# Recognition of a histidine kinase surface by a helical minibinder

The target is a histidine kinase from *Enteroscipio rubneri*, possibly a single domain of it: MELYERLAIKFLDDRHVEALLRRIEAGDSEAAYREAHSLKGVAGNLSFSALYRQASALSDALCAGDLGSARALMPQLLRVYDDVVSMLEPCRQGERSSDALVRDAEQRAEDDRRHRLSSERIGA

The starting design is a 91-residue minibinder: MSKKEIFLESLEELLEKLEELNEKSKESDSEEVSEEFEELKEEYLEKLAVYFGGDEKNVKAIASYSEEQDDIEELVDFIKYIIDVLKEALA

The predicted pose of the binder on its target:
């Protein structure tokens, strides 16, 4: 099993989004921020692009102590998380190859890099 | 030692340096901190390249975000993630 696949399966098993939800429900904005920031970093490094964008928005709201905005963002975060689970679960079940998973992640990473370069040029 | 064991040990050493730098960055936001972080990111990327034996597909899949990120804590957290996976694979 390749390292990327092991990391992706660990992401599923760690239940990051469930931990985040628990912290938000408890009203513990500092703990929720740490969970959201961790989720953002992992999603970014594994090229889960849509999840990364939602976790980033959530992290910003929690950094500002804005639990109301954080709670409002959770439904969309949960939807994009479900998409990631749907993408990865076939690999866990042996229905999709590790090579296909890594190839898709490489393509997402390249698309994200290309998008950032275009945005930086326009935004500068 | 196996390829995974060598990689794990080298990542643990790198993590100690990064955690130290992360604490330093909280006390001082300096150009020296930023320069050291770029050097440690290069070490990280080299360790990945060695582990994958030059298979750039895997390196790009795992490291493209970190190459352009300047958040020390994000890299610390992700290296801990890799270390956990390597330890489970060796157990």
């Amino acid at each position: 099993m390749e390292l990327y696949e092991r990391l992706a399966i660990k992401f599923l098993d760690d239940r990051h989004v469930e931990a985040l939800l628990r912290r938000i429900e408890a009203g513990d904005s500092e703990a929720a921020y740490r969970e959201a920031h961790s989720l953002k970093g992992v999603a970014g490094n594994l090229s889960f692009s849509a999840l990364y964008r939602q976790a980033s928005a959530l992290s910003d709201a929690l950094c500002a102590g804005d639990l109301g905005s954080a709670r409002a963002l959770m439904p969309q975060l949960l939807r994009v998380y479900d998409d990631v689970v749907s993408m990865l679960e076939p690999c866990r079940q042996g229905e999709r190859s590790s090579d296909a998973l890594v190839r898709d992640a490489e393509q997402r990473a390249e698309d994200d890099r290309r998008h950032r370069l275009s945005s930086e040029r326009i935004g500068a | 030692m196996s390829k995974k064991e060598i990689f794990l040990e080298s990542l643990e050493e790198l993590l100690e340096k990064l955690e130290e730098l992360n604490e330093k960055s909280k006390e001082s936001d300096s150009e020296e901190v930023s320069e050291e972080f770029e050097e440690l990111k290069e070490e990280y990327l080299e360790k990945l390249a060695v582990y994958f034996g030059g298979d750039e597909k895997n390196v790009k899949a795992i490291a493209s975000y970190s190459e352009e990120q300047d958040d020390i804590e994000e890299l610390v957290d992700f290296i801990k993630y890799i270390i956990d996976v390597l330890k489970e694979a060796l157990a």

The site is almost entirely helical. Target L3, Y4, L7, F11, V42 and L46 supply hydrophobic surface, with R6, K10 and D14 alongside. A stretch from target H37 to N45 mixes polar side chains with glycines, and another from D99 to R116 is rich in charges. The binder approaches mainly with helices 3 and 4.

All structures and effects on binding are computed, judged from predicted interfaces rather than measured. Each design adds mutations to the baseline, the best sequence so far, and is compared with it.

## 1. F7D, F52Y and Y81Q

Binder F7 grazes target L3, and binder F52 rests against it. Binder Y81 lies against target K10, F11 and V42, with hydrogen bonds to D14, H16 and the F11 backbone.

The modelled interaction gets much weaker. Binder D7 makes no lasting contact, binder Y52 hydrogen-bonds to the target's Y4 backbone, and Q81 keeps only target K10. Lost hydrophobic coverage is a plausible cause, though the three mutations cannot be separated.

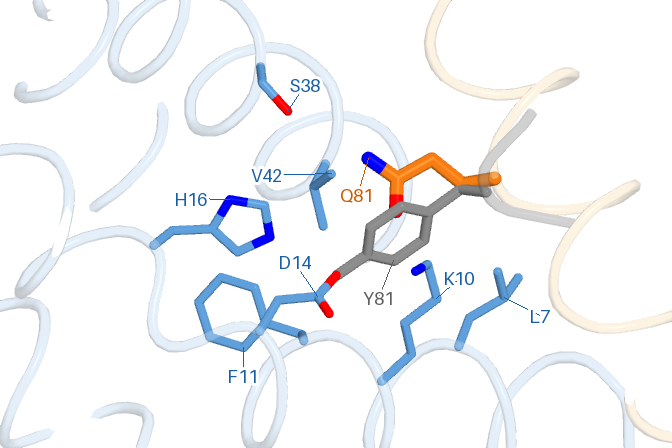
Y81Q beside target K10, F11, D14, H16 and V42, with the old side chain gray, the new one orange and target residues blue. The close-ups each come from a single predicted structure, whose polar contacts are dashed; the description keeps to bonds found in a majority of the models.

## 2. Y51F and K57I

Binder Y51, on helix 2, touches target L3. Binder K57, on helix 3, lies along target V102, R103 and E106, its positive charge close to that of R103.

The modelled interaction is essentially unchanged, and the baseline stays. F51 and I57 keep the same neighbours, suggesting that carbon surface matters more here than the tyrosine hydroxyl or the lysine charge.

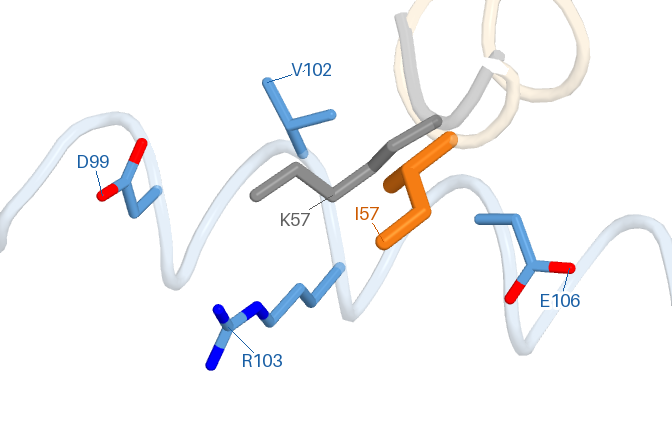
K57I with target D99, V102, R103 and E106.

## 3. A61V and E68L

On helix 3, binder A61 sits against target Y4 and A105, while E68 forms a salt bridge with target R116.

Together these mutations weaken the modelled interaction. V61 adds contact with target E106 and a backbone hydrogen bond to S47, but binder K60 loses E106. L68 touches target R116 without pairing with its charge. Crowding at 61 or a nonpolar residue in charged surroundings at 68 could be responsible.

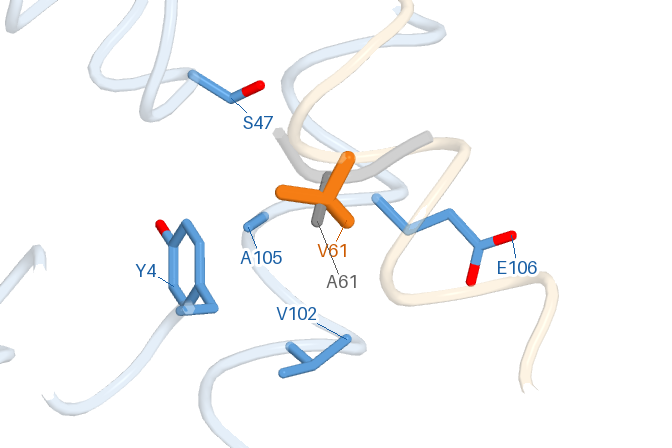
A61V with target Y4, S47, V102, A105 and E106.

## 4. Y81W and I82F

Both mutations enlarge side chains on helix 4. Binder Y81 covers target F11 and V42, and I82 meets target L3 and L7.

The modelled interaction is far weaker. The binder cannot be placed reliably, so its new contacts are unknown. Two larger rings side by side may exceed the available room.

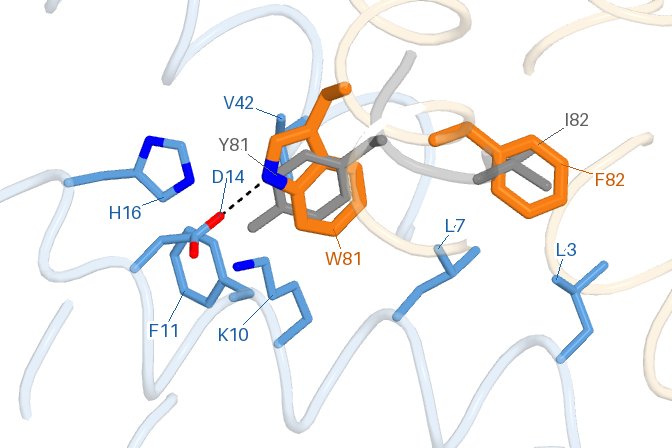
Y81W and I82F with target L3, L7, K10, F11 and V42.

## 5. F52G, S64T and F78V

Binder F52 contacts target L3, S64 brushes target A109 and R116, and F78 lies against target N45 and L46.

A large weakening of the modelled interaction follows. T64 settles against target A109, but G52 loses L3 and V78 reaches only N45. Removing two phenyl rings probably uncovers hydrophobic surface, and glycine may also loosen helix 2.

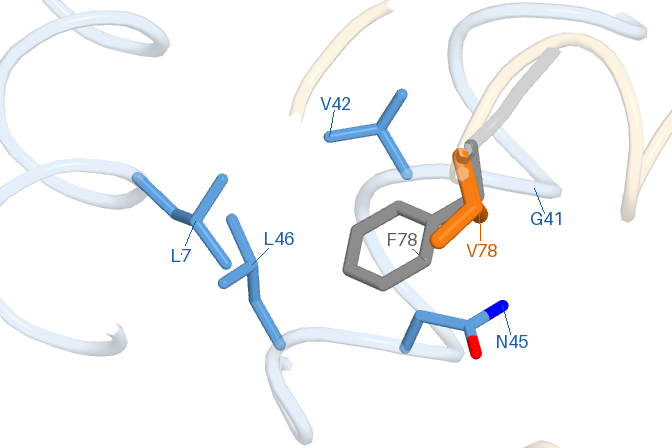
F78V with target L7, G41, V42, N45 and L46.

## 6. S66Y, Y81Q and I82W

Binder S66 hydrogen-bonds to target N45. Binder Y81 and I82 together cover the target's L3, F11 and neighbouring residues.

The modelled interaction weakens sharply, with no dependable placement from which to read contacts. Glutamine at 81 and a ring at 82 have each appeared in an earlier, much weaker design, so either is suspect, as is the added bulk at 66.

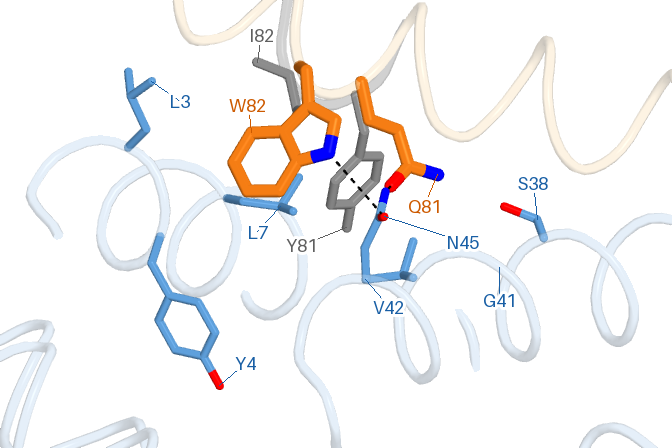
Y81Q and I82W with target L3, Y4, L7, V42 and N45.

## 7. Y51K and K57S

Binder Y51 leans on target L3, and K57 stretches across target V102, R103 and E106.

This pair makes the modelled interaction much weaker. K51 leaves target L3, and S57 trades its broad contact for a hydrogen bond to target E106. Design 2 preserved the packing at both positions and held level, which supports the idea that nonpolar contact matters at one or both.

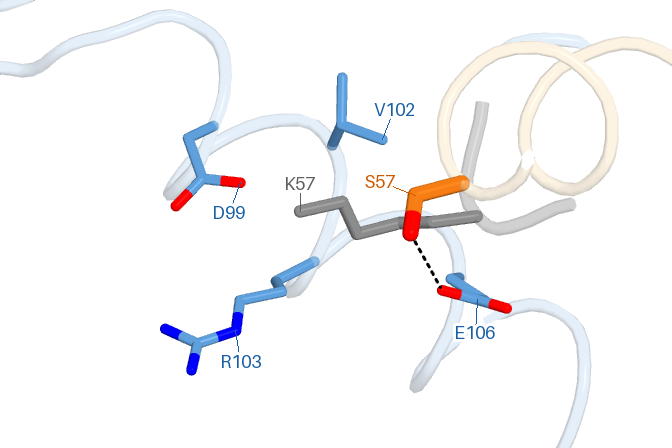
K57S with target D99, V102, R103 and E106.

## 8. I62V and E74L

Binder I62 touches target L3 and Y4. Binder E74, on helix 4, forms a salt bridge with target K40 and lies over G41.

The modelled interaction gets weaker. V62 keeps target Y4 and exchanges L3 for L7. L74 touches target H37, K40 and G41 but cannot form polar bonds with its side chain. That may be the cost, although the smaller residue at 62 could contribute.

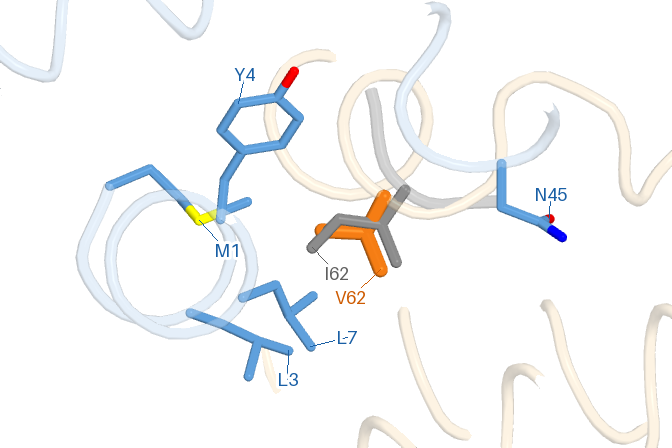
I62V with target L3, Y4, L7 and N45.

## 9. S66A, E74F and Y81F

All three mutations remove polar groups. Binder S66 bonds to target N45, E74 pairs with target K40, and Y81 bonds to target D14, H16 and the F11 backbone.

The result is a weaker modelled interaction. A66 loses contact and F74 only skims target H37 and N45, whereas F81 still covers target L7, K10, F11 and V42. Position 74 may fit poorly, but the lost polar bonds cannot be weighed individually.

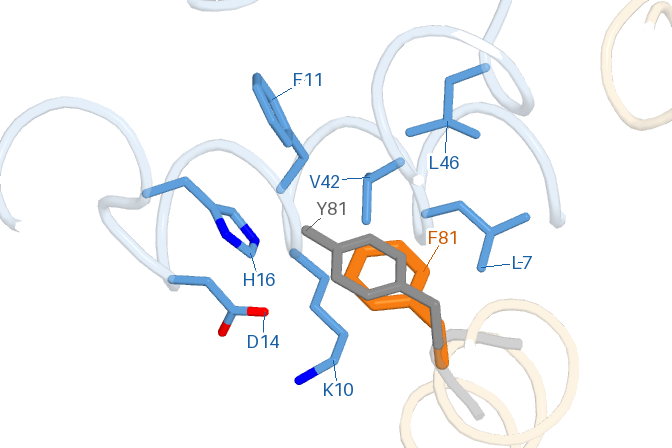
Y81F with target L7, K10, F11, D14, H16 and V42.

## 10. I62N, D71T and E74Y

Binder I62 meets target L3 and Y4. D71, in the binder loop before helix 4, hydrogen-bonds to target H37, and binder E74 pairs with target K40.

The modelled interaction falls off steeply, and the binder's position becomes uncertain. No contacts are available to explain this, though asparagine is chemically a poor partner for the hydrophobic surface facing 62.

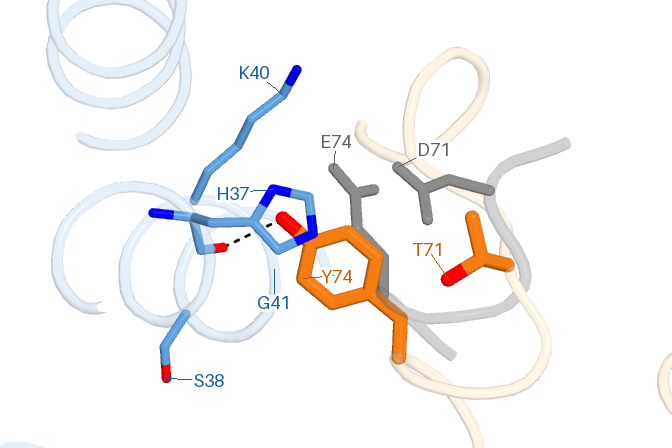
E74Y and D71T with target H37, S38, K40 and G41.

## 11. E12Q and E74H

Binder E12, on helix 1, has no persistent contact with the target. Binder E74 pairs with target K40 above G41.

The modelled interaction gets stronger, and this design becomes the baseline. H74 lies against target H37, K40 and G41 and hydrogen-bonds to both the side chain and backbone of H37. Q12 remains out of contact, so histidine is the likelier contributor, although it is not tested alone. Its compact polar ring seems to combine packing and hydrogen bonding in a way that leucine and phenylalanine cannot.

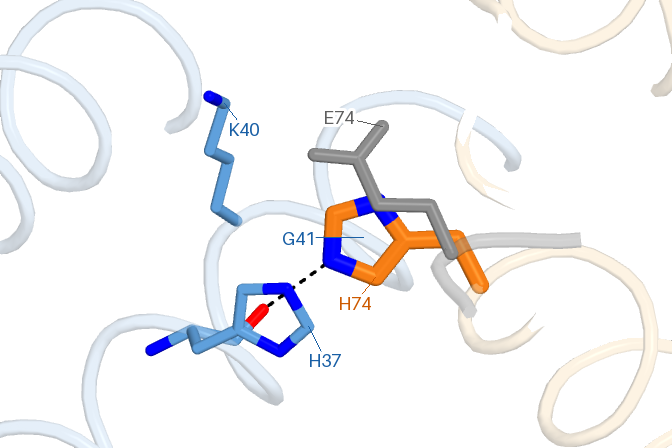
E74H with target H37, K40 and G41.

## 12. K60T, E68R and Y81M

Binder K60 touches target E106, and E68 pairs with target R116. Binder Y81 now contacts target L7, K10, F11 and V42 and hydrogen-bonds to D14 and H16.

These mutations strengthen the modelled interaction, and all three enter the baseline. T60 keeps target E106. R68 forms a salt bridge with target D112 and lies against R116 despite their shared charge. M81 retains the hydrophobic contacts without the hydrogen bonds.

Binder F78 also gains target L7, while the bond from binder S66 to target N45 and the salt bridge from binder D84 to target K10 disappear. Flexible packing at 81 or the new pairing at 68 may outweigh those losses, but no mutation can take sole credit.

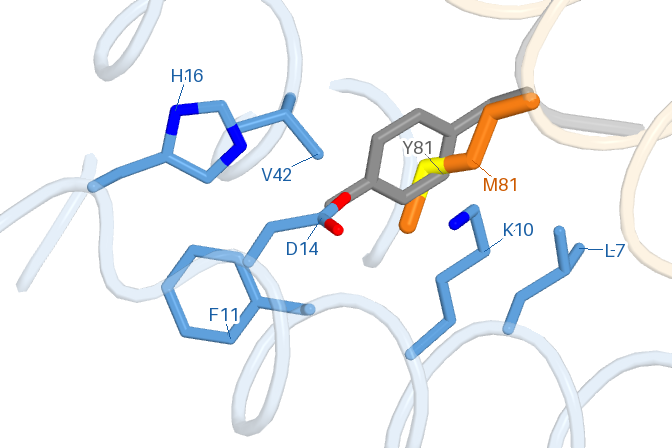
Y81M with target L7, K10, F11, D14, H16 and V42.

## 13. Y65F and V85E

Binder Y65 lies over target G44, N45 and Y52. Binder V85 sits against target R6, L7 and K10.

Here the modelled interaction becomes far weaker. F65 and E85 keep those neighbours, and E85 adds salt bridges to target R6 and K10. Elsewhere, binder Y51, N58 and A61 lose target L3, V102 and A105, respectively. A charge beside target L7 may be costly and shift the binder, though the missing hydroxyl at 65 could also matter.

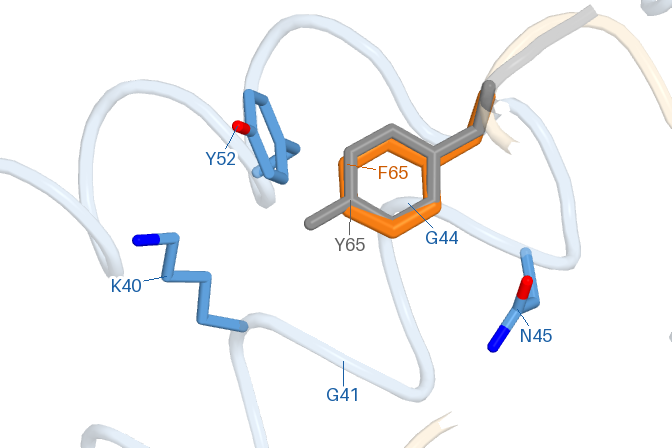
Y65F with target K40, G41, G44, N45 and Y52.

## 14. K57R and V85E

In the present baseline, binder K57 pairs with target D99 and lies along V102, R103 and E106. Binder V85 touches target R6, L7 and K10.

The modelled interaction weakens. R57 moves the salt bridge to target E106. E85 again pairs with target R6 and K10, but binder M81 loses target L7, K10 and F11. Both designs containing E85 shed packing elsewhere, suggesting that its salt bridges do not repay the disturbance, although V85E is never isolated.

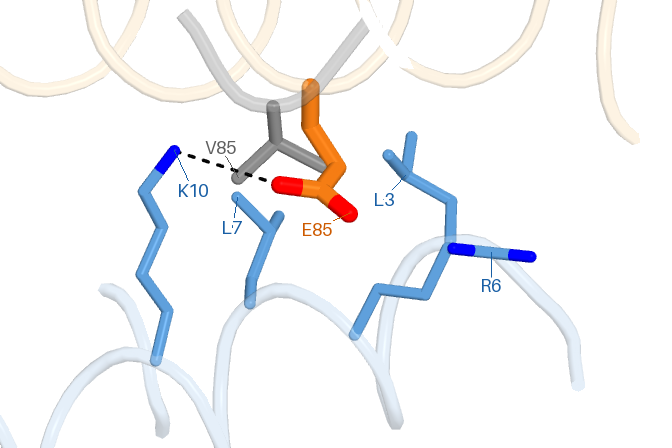
V85E with target L3, R6, L7 and K10.

## 15. E16K and N58H

Binder E16, on helix 1, makes no regular contact with the target, and binder N58 touches target V102.

The modelled interaction stays about level, so neither mutation is kept. K16 remains out of contact and H58 still touches target V102. A salt bridge between binder E67 and target R113 disappears with no evident net cost.

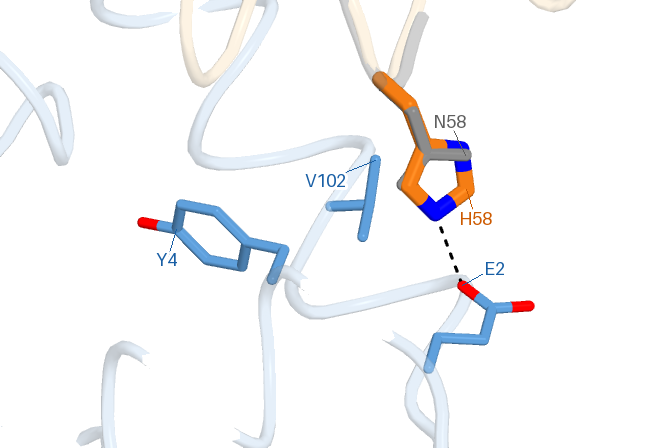
N58H with target E2, Y4 and V102.

## 16. A61R, F78L and E88D

Binder A61 sits against target Y4 and A105, with a backbone hydrogen bond to S47. Binder F78 contacts target L7, N45 and L46, while E88 has no stable partner on the target.

The modelled interaction gets much weaker, and no reliable arrangement emerges. Arginine may overfill the space at 61, or leucine underfill that at 78. Both readings agree with designs 3 and 5, but neither is established.

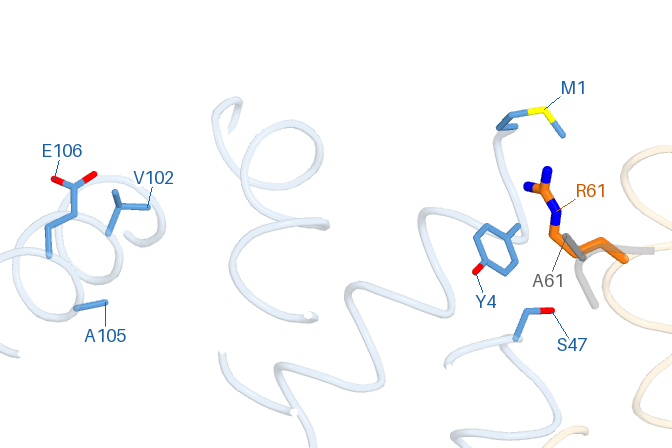
A61R with target Y4, S47, V102, A105 and E106.

## The resulting binder

The best overall is design 12, which carries E12Q, K60T, E68R, E74H and Y81M: MSKKEIFLESLQELLEKLEELNEKSKESDSEEVSEEFEELKEEYLEKLAVYFGGDEKNVTAIASYSERQDDIEHLVDFIKMIIDVLKEALA

Its interface is predicted with confidence, and its modelled interaction is much stronger than that of the starting design.

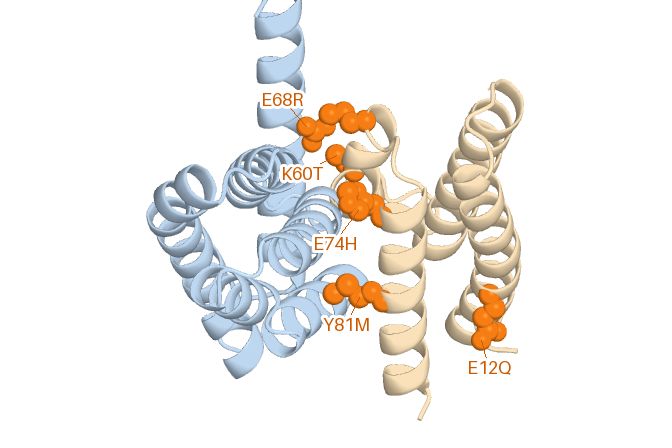
The whole final complex, with the target pale blue, the binder pale orange and side chains that differ from the start as orange spheres.

## What the target asks of a binder

The predictions favor continuous hydrophobic coverage of target L3, L7, F11, V42 and L46, supplied by binder Y51, F52, F78, M81, I82 and V85. Phenylalanine also appears acceptable at 51, and position 81 can do without tyrosine's hydrogen bonds. On helix 3, they favor a small residue at 61 and isoleucine at 62 against target Y4, tyrosine at 65 over target G44, and enough carbon surface at 57 to reach target V102.

Around this core, the favored polar partners are binder D71 and H74 for target H37, and binder R68 for target D112.

Since every design combines mutations, the cautions are inferences. The predictions discourage added bulk at 61 and 82, smaller side chains at 52 and 78, and leucine or larger rings in place of histidine at 74. They also discourage lysine at 51, glutamine at 81 and glutamate at 85, where nonpolar packing appears to count for more than added polarity.